Interviewer: How does an antibody grip a surface where charged arginines sit beside nonpolar prolines? That is the problem posed by this site on an acyl carrier protein from Actinomycetes.

The target sequence is: MNQTQQPSPSRTDGTDGPAGGHPAGGRPTAGAVTGWVLAFLAELLDVSPDEIDPATPLDELGVDSATVLVMCAGLAAEFGIPVRPRDVLDHFTADAVGEHLSAPLPAGV

The starting antibody Fv is: VH: EVTLKESGPALVKPTQTLTLTCTFSGFSLTTKDMDVGWIRQPPGKALEWLANIHYNDKKYYNPSLKNRLTISKDTSKNQVVLTMTNMDPVDTATYYCAREDYTAFDVWGQGTMVTVSS VL: DIQMTQSPSSLSASVGDRVTITCLASEDISYVLAWYQQKPGKAPKLLIYAASTLQSGVPSRFSGSGSGTDYTLTISSLQPEDFATYYCQQLYIEPYTFGGGTKVEIK

Predicted complex (target, then binder):
């Protein structure tokens, strides 16, 4: 994939994993994934991430089928997990993608 | 320990409807990221994916068979049911249910052999 | 549909040999690929998911690699219990298609 002009939200904890490879690793947190999606949308729309309601359907924010493929590649590279088009299309808000791709929460009690 | 077990008829006549039940334990189909799916294998042949049902009740079907397949779940009974209409001798196979934990079928039932003949 | 072309369809090998099995996807499947082992009369057993991640309890002689459309299962030193049929499966886009299988036999 020729990845140009793509926003890349980074967490700077000292290292980023290799881009495009398949890293072994655990699932990210919902907040980290939602934050990445908001940063991606912010770059796409030329706004601050704080201006985007994470509950807004992604098609209302200009995400089409081509954008979904870019999101899948970006999420996979950032978090080191496989990301399928259904993972975005069936969970079509920043919050829904975040919840879907994150580690399951522990049982309440 | 996670287990799945298929139940249903061993013999079905052509044109009849097959109903298979997957009963599982050690996990709940209300847990995030869990699917239960059905895969079949004709004798001596490769595996073929049939359908999945997701924990949120989203359903996925093999398009070549979608007019014949219905998948449903009863989470209170830990069961998933597959119905396949208009059975034909070419549908003779071992039918498996299996759990998909995100990107792979990680636990499989033992399978049930279904023979379709007059 | 994404076709999975698995090769070879069969091979003969000796205990201790290095065995390589390949799967070629007709489209990019973005690492969403699993490898299974199946012995006669038994259900498949997951070996590797997400192309290269070893399932818990699977011996480290099994490894997976690849990207895009080209994926490989390697058994670094074949053991007697490894004689089986191996399948790849893509789970990227429905239908979740399997390869045709590779039967690994004792030479």
């Amino acid at each position: 994939m020729n990845q140009t002009q793509q926003p890349s939200p980074s967490r700077t904890d000292g290292t980023d994993g290799p881009a495009g490879g398949h890293p072994a690793g655990g699932r990210p947190t919902a907040g980290a994934v939602t934050g990445w999606v908001l940063a991606f949308l912010a770059e796409l729309l030329d706004v601050s991430p704080d201006e985007i309601d994470p509950a807004t359907p992604l098609d209302e924010l200009g995400v089409d089928s081509a954008t979904v493929l870019v999101m899948c590649a970006g999420l996979a590279a950032e978090f080191g997990i496989p990301v399928r088009p259904r993972d975005v299309l069936d969970h079509f808000t920043a919050d829904a993608v975040g919840e879907h791709l994150s580690a399951p929460l522990p049982a309440g009690v | 320990e996670v287990t799945l077990k298929e139940s249903g008829p061993a013999l079905v006549k052509p044109t009849q409807t097959l109903t298979l039940t997957c009963t599982f334990s050690g996990f709940s189909l209300t847990t995030k990221d869990m699917d239960v799916g059905w895969i079949r294998q004709p004798p001596g042949k490769a595996l073929e994916w049939l359908a999945n049902i997701h924990y949120n009740d989203k359903k996925y079907y093999n398009p070549s068979l979608k007019n014949r397949l219905t998948i449903s779940k009863d989470t209170s009974k830990n069961q998933v049911v597959l119905t396949m209409t208009n059975m034909d001798p070419v549908d003779t196979a071992t039918y498996y249910c299996a759990r998909e934990d995100y990107t792979a079928f990680d636990v499989w039932g033992q399978g049930t052999m279904v023979t379709v003949s007059s | 549909d994404i076709q999975m072309t698995q090769s070879p369809s069969s091979l003969s090998a000796s205990v201790g040999d290095r065995v390589t099995i390949t799967c070629l996807a007709s489209e990019d499947i973005s690492y969403v690929l699993a490898w299974y082992q199946q012995k006669p009369g038994k259900a498949p057993k997951l070996l590797i998911y997400a192309a290269s991640t070893l399932q818990s309890g699977v011996p480290s002689r099994f490894s997976g690699s690849g990207s895009g459309t080209d994926y490989t299962l390697t058994i670094s030193s074949l053991q007697p219990e490894d004689f089986a049929t191996y399948y790849c499966q893509q789970l990227y886009i429905e239908p979740y298609t399997f390869g045709g299988g590779t039967k690994v036999e004792i030479k």

Designer: It has to accommodate both kinds of chemistry within a small area. All structures and binding effects here are computed, not measured. Antibody residues are labelled heavy or light and numbered sequentially along each chain.

Interviewer: What does light S52R do? That CDR-L2 serine has no stable contact with the target.

Designer: Predicted affinity is essentially unchanged, so the starting design remains the parent, the best design so far. The arginine finds no lasting partner either. The pose shifts, and target R86 trades its salt bridge with light E94 for one with heavy E100.

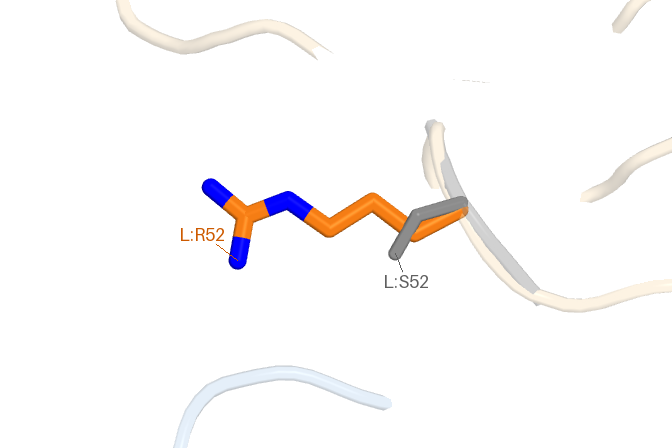
Light S52R, with the old side chain gray and the new one orange; target residues, blue in the close-ups, are too distant to appear here. Here and below, any dashes link polar atoms that lie close in one sampled model; the discussion ignores those that don't recur across predictions.

Interviewer: And heavy Y55T with light S30K? Neither original residue, in CDR-H2 or CDR-L1, consistently touches the target.

Designer: The pair is strongly disfavored by the calculation. No reliable pose emerges, and the parent's contacts don't explain why.

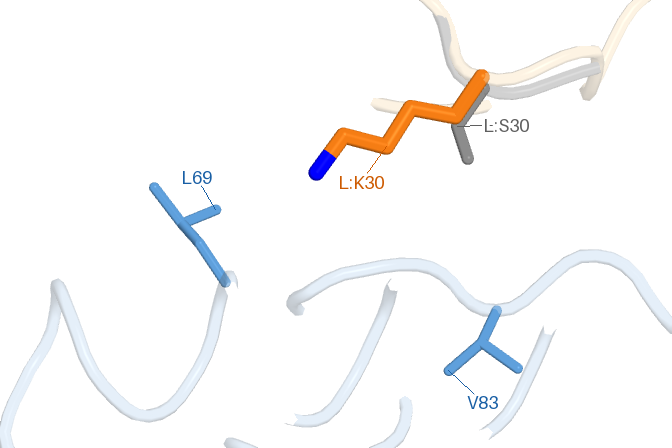
Light S30K, overlaid on the parent's pose, with target L69 and V83.

Interviewer: Take heavy D33Y, heavy Y60E and light E94D together. Heavy D33 forms a salt bridge with target R27, and light E94 with target R86. Heavy Y60 lies against that R86 and hydrogen-bonds to target D90.

Designer: This variant is predicted to bind far worse and cannot be placed with confidence. Removing one acid and shortening another may disrupt both bridges, but the three effects can't be separated.

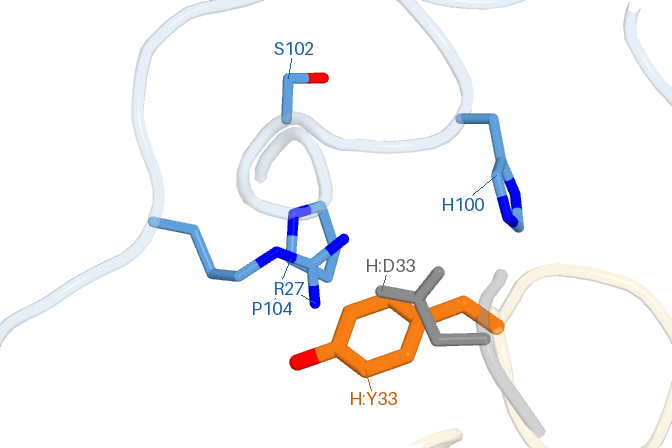
Heavy D33Y, overlaid on the parent's pose, with target R27, H100, S102 and P104.

Interviewer: What about light Y31L, replacing a CDR-L1 tyrosine that has no regular partner?

Designer: Predicted affinity increases, and this becomes the parent. The leucine nestles against target A76, G80, I81 and P82, a largely nonpolar patch that probably suits a compact aliphatic side chain. The pose also moves: heavy Y102 gains a hydrogen bond to target R27 and packing against target L105 and P106. Heavy K32 loses contacts with target E99 and H100 but escapes the like charge of target R27.

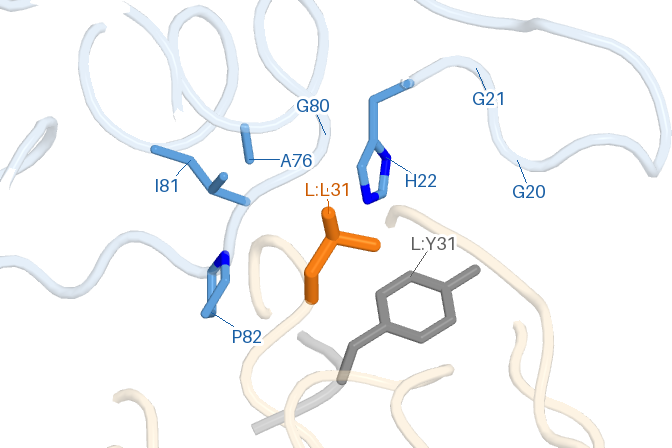
Light Y31L, with target residues including A76, G80, I81 and P82.

Interviewer: Suppose heavy Y60E comes with heavy T103V and light T53S. Heavy Y60 now rests on target R86, heavy T103 in CDR-H3 meets target P82 and R84, and light T53 makes no persistent contact.

Designer: The predicted effect is positive, and all three carry forward. In an adjusted pose, heavy E60 forms a salt bridge with target R86. Heavy V103 keeps the threonine's partners, with a methyl replacing the hydroxyl, while light S53 stays unengaged. Charge pairing and more nonpolar packing could both help, though neither is isolated. Heavy Y60E also appears in the disfavored trio, so its context seems to matter.

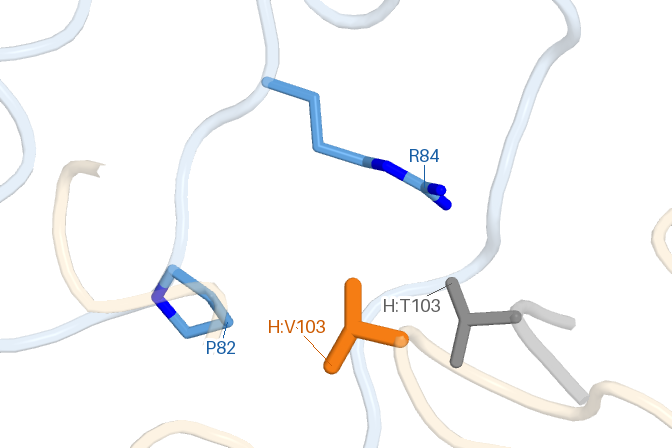
Heavy T103V, with target P82 and R84.

Interviewer: Heavy V107, in CDR-H3, just grazes target V109. How does heavy V107L fare?

Designer: Predicted affinity decreases sharply, leaving no dependable pose. So slight a contact doesn't account for that response to one extra carbon.

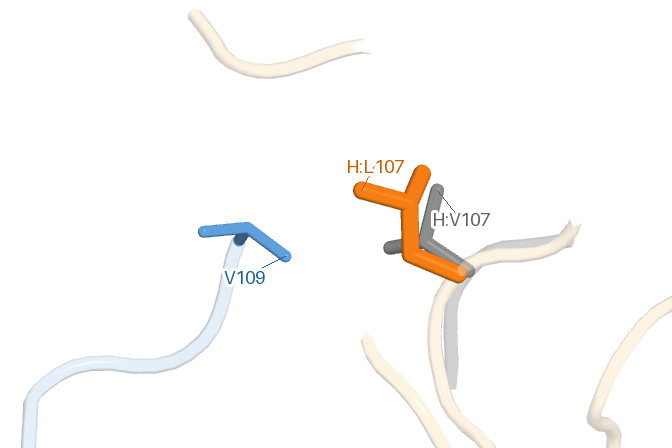
Heavy V107L, overlaid on the parent's pose, with target V109.

Interviewer: And heavy H54Y with light Y96P? The CDR-H2 histidine brushes target R86, and the CDR-L3 tyrosine hydrogen-bonds to it.

Designer: The predicted effect is strongly negative. Heavy Y54 packs against target R86, but the proline loses the hydrogen bond. The antibody shifts, gaining salt bridges from heavy K58 to target D90 and from light E94 to target R86. Meanwhile, light S30 loses its backbone hydrogen bond with target V83, and light L31 leaves target A76 and G80. Proline may distort the loop, though either swap could be responsible.

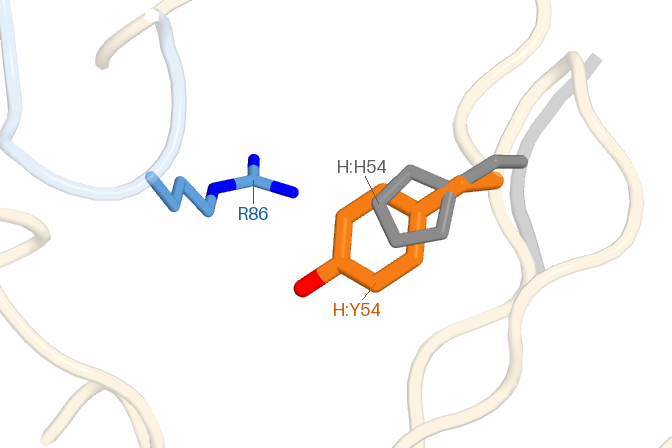
Heavy H54Y, with target R86 and the parent overlaid on the new pose.

Interviewer: In the parent, heavy K58 of CDR-H2 only just reaches target D90. What happens with heavy K58Q?

Designer: The calculation has no real preference, so the lysine stays. Glutamine makes similarly marginal contact, suggesting that the charge adds little.

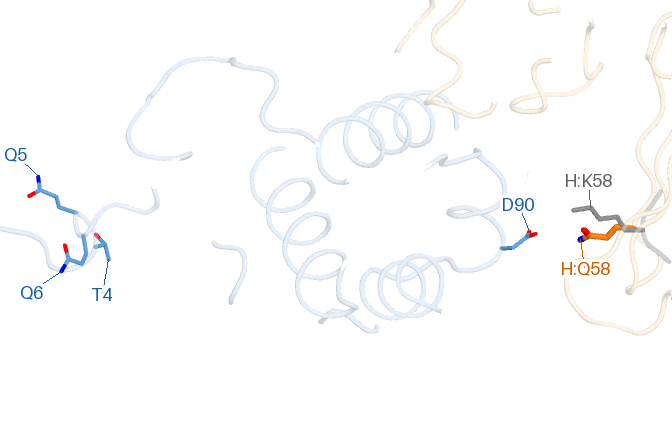
Heavy K58Q, with target T4, Q5, Q6 and D90.

Interviewer: What of light E94F? That CDR-L3 glutamate currently lacks a stable partner.

Designer: It is predicted to bind about as well, and isn't kept. The pose changes, but the ring merely skims target R86, probably burying too little surface to matter.

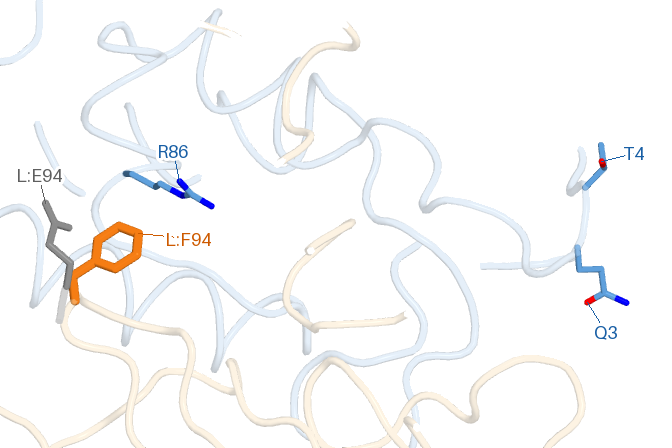
Light E94F, with target Q3, T4 and R86.

Interviewer: Consider heavy D35E with light Y92F. The CDR-H1 aspartate scarcely reaches target R86, while the CDR-L3 tyrosine covers target L69, C72, V83, R84 and P85.

Designer: This pair is favored by the calculation and becomes the parent. With a shift in pose, heavy E35 forms a salt bridge to target R86, plausibly thanks to its extra methylene. Light F92 covers the same mostly nonpolar patch without a hydroxyl to accommodate. Either swap, or both, could supply the gain.

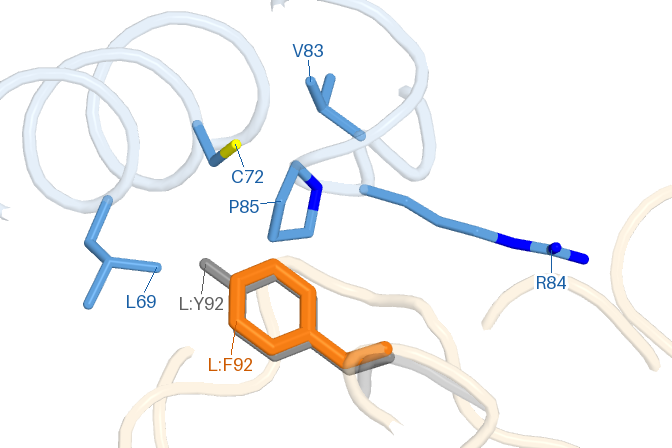
Light Y92F, with target L69, C72, V83, R84 and P85.

Interviewer: Next door, light I93 sits against target P85. What does light I93L change?

Designer: Predicted affinity holds about level, and the parent stands. Leucine meets the same proline, which apparently accepts either branching pattern.

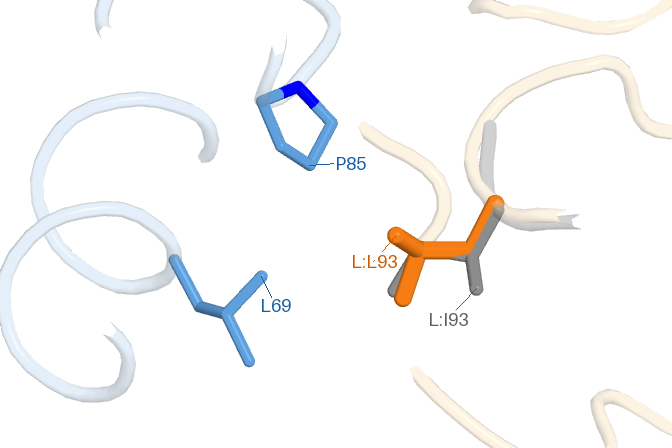
Light I93L, with target L69 and P85 and the parent overlaid on the new pose.

Interviewer: Heavy K58 has a salt bridge to target D90 in this parent. What about heavy K58Y?

Designer: The predicted effect is neutral, so the swap isn't adopted. Tyrosine gives up the bridge and makes no lasting contact, which suggests the bridge is dispensable.

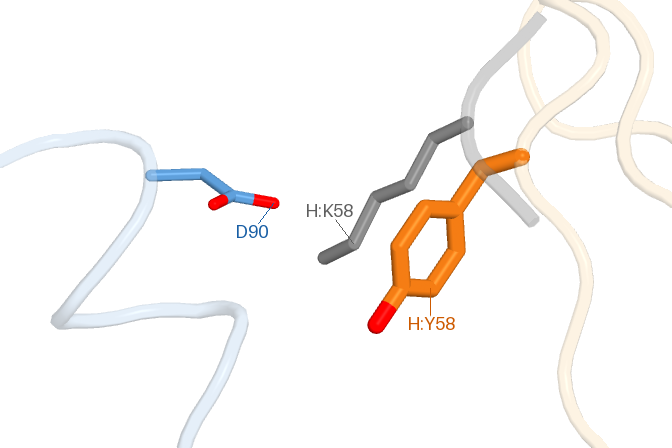
Heavy K58Y, with target D90.

Interviewer: Now combine heavy Y102D, light F92Y and light I93K. Heavy Y102, in CDR-H3, hydrogen-bonds to target R27 and lies against target P82 and L105. Light F92 covers its patch around target V83, and light I93 touches target P85.

Designer: That variant is predicted to bind worse. In a shifted pose, heavy D102 forms salt bridges with target R84 and R86 and a backbone hydrogen bond to that R84, but approaches the negative target D87. Light Y92 keeps the patch, while light K93 disengages. Heavy V103 loses its packing, and light Y96 its hydrogen bond. Those losses and the repulsion probably outweigh the new bridges.

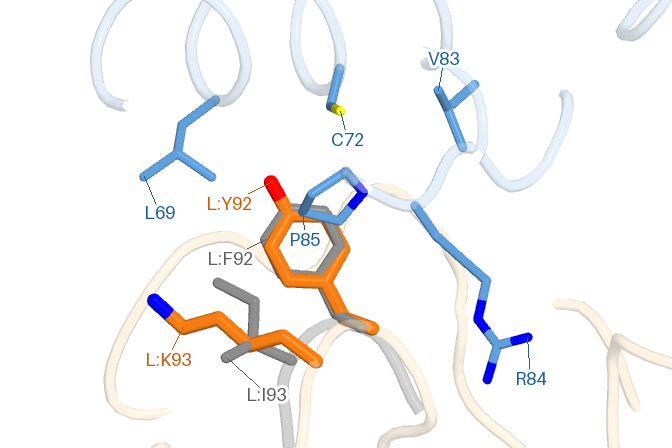
Light F92Y and I93K, with target L69, C72, V83, R84 and P85.

Interviewer: And just heavy Y102D with light F92Y, starting from those same contacts?

Designer: Predicted affinity decreases here too, so the loss doesn't require light I93K. Heavy D102 makes the same bridges beside target D87, and light Y92 retains its partners. Heavy V103 again leaves target P82 and R84, although heavy D101 picks up target P106 and the backbone of target G108. The contacts point toward heavy Y102D, but the restored hydroxyl at light 92 may also cost something.

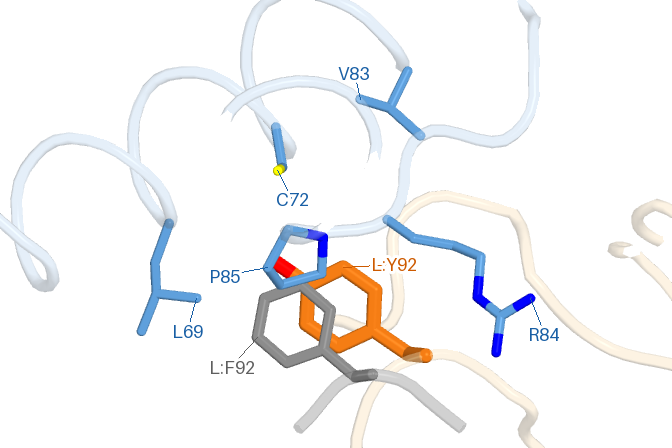
Light F92Y, with target L69, C72, V83, R84 and P85.

Interviewer: What about light F92E alone, replacing the ring that lies over target L69, C72 and V83 through P85?

Designer: It is heavily disfavored by the calculation, with no trustworthy pose. Despite the neighboring target R84, this surface is mostly nonpolar, so exchanging a ring for a charge probably sacrifices packing and adds a desolvation cost.

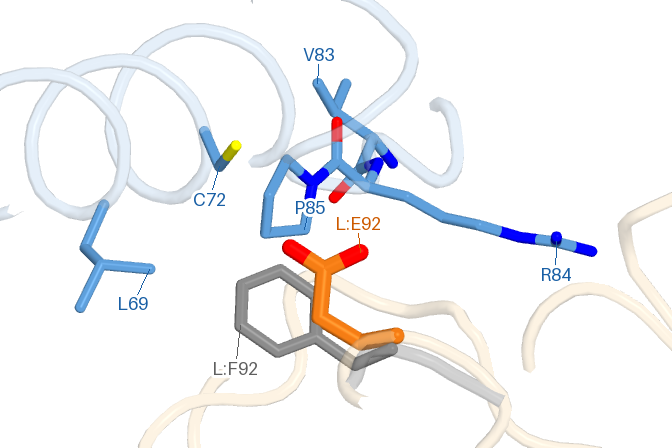
Light F92E, overlaid on the parent's pose, with target L69, C72, V83, R84 and P85.

Interviewer: And heavy K58N, at the lysine paired with target D90?

Designer: Predicted affinity hardly moves, and the parent is retained. Asparagine holds no steady contact. As with tyrosine, losing the bridge seems cheap, perhaps because water readily satisfies the aspartate.

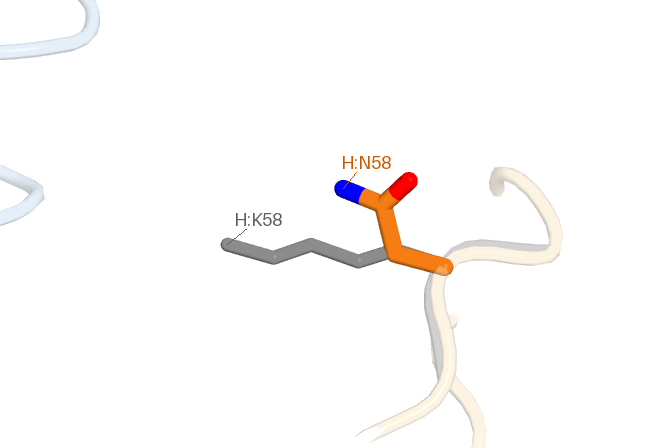
Heavy K58N, with the parent overlaid on the new pose and no target residue near enough to draw.

Interviewer: Which design comes out best overall?

Designer: The one carrying heavy D35E, Y60E and T103V with light Y31L, T53S and Y92F. It is predicted to bind far better than the start, and its interface is modelled with confidence.

Its sequence is: VH: EVTLKESGPALVKPTQTLTLTCTFSGFSLTTKDMEVGWIRQPPGKALEWLANIHYNDKKEYNPSLKNRLTISKDTSKNQVVLTMTNMDPVDTATYYCAREDYVAFDVWGQGTMVTVSS VL: DIQMTQSPSSLSASVGDRVTITCLASEDISLVLAWYQQKPGKAPKLLIYAASSLQSGVPSRFSGSGSGTDYTLTISSLQPEDFATYYCQQLFIEPYTFGGGTKVEIK

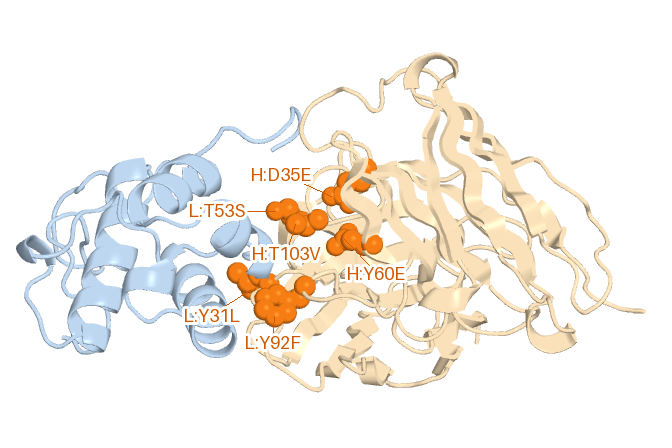
The whole final complex, with the target pale blue, the antibody pale orange and side chains that differ from the start as orange spheres.

Interviewer: So what does this target want from a binder?

Designer: The predictions favor nonpolar packing around target P82 through P85: leucine at light 31, an aromatic ring at light 92, and isoleucine or leucine at light 93, supported by heavy Y102 and V103. For the arginines, they favor glutamates, with heavy E100 at target R84 and heavy E35 and E60 at target R86, where light Y96 adds a hydrogen bond. Of the retained swaps, only light Y31L shows its benefit alone.

Heavy 58 and light 94 appear tolerant. The predictions argue against glutamate at light 92 and leucine at heavy 107 and, from combined swaps only, against aspartate at heavy 102 and proline at light 96. Added salt bridges are favored here only when the nonpolar packing survives.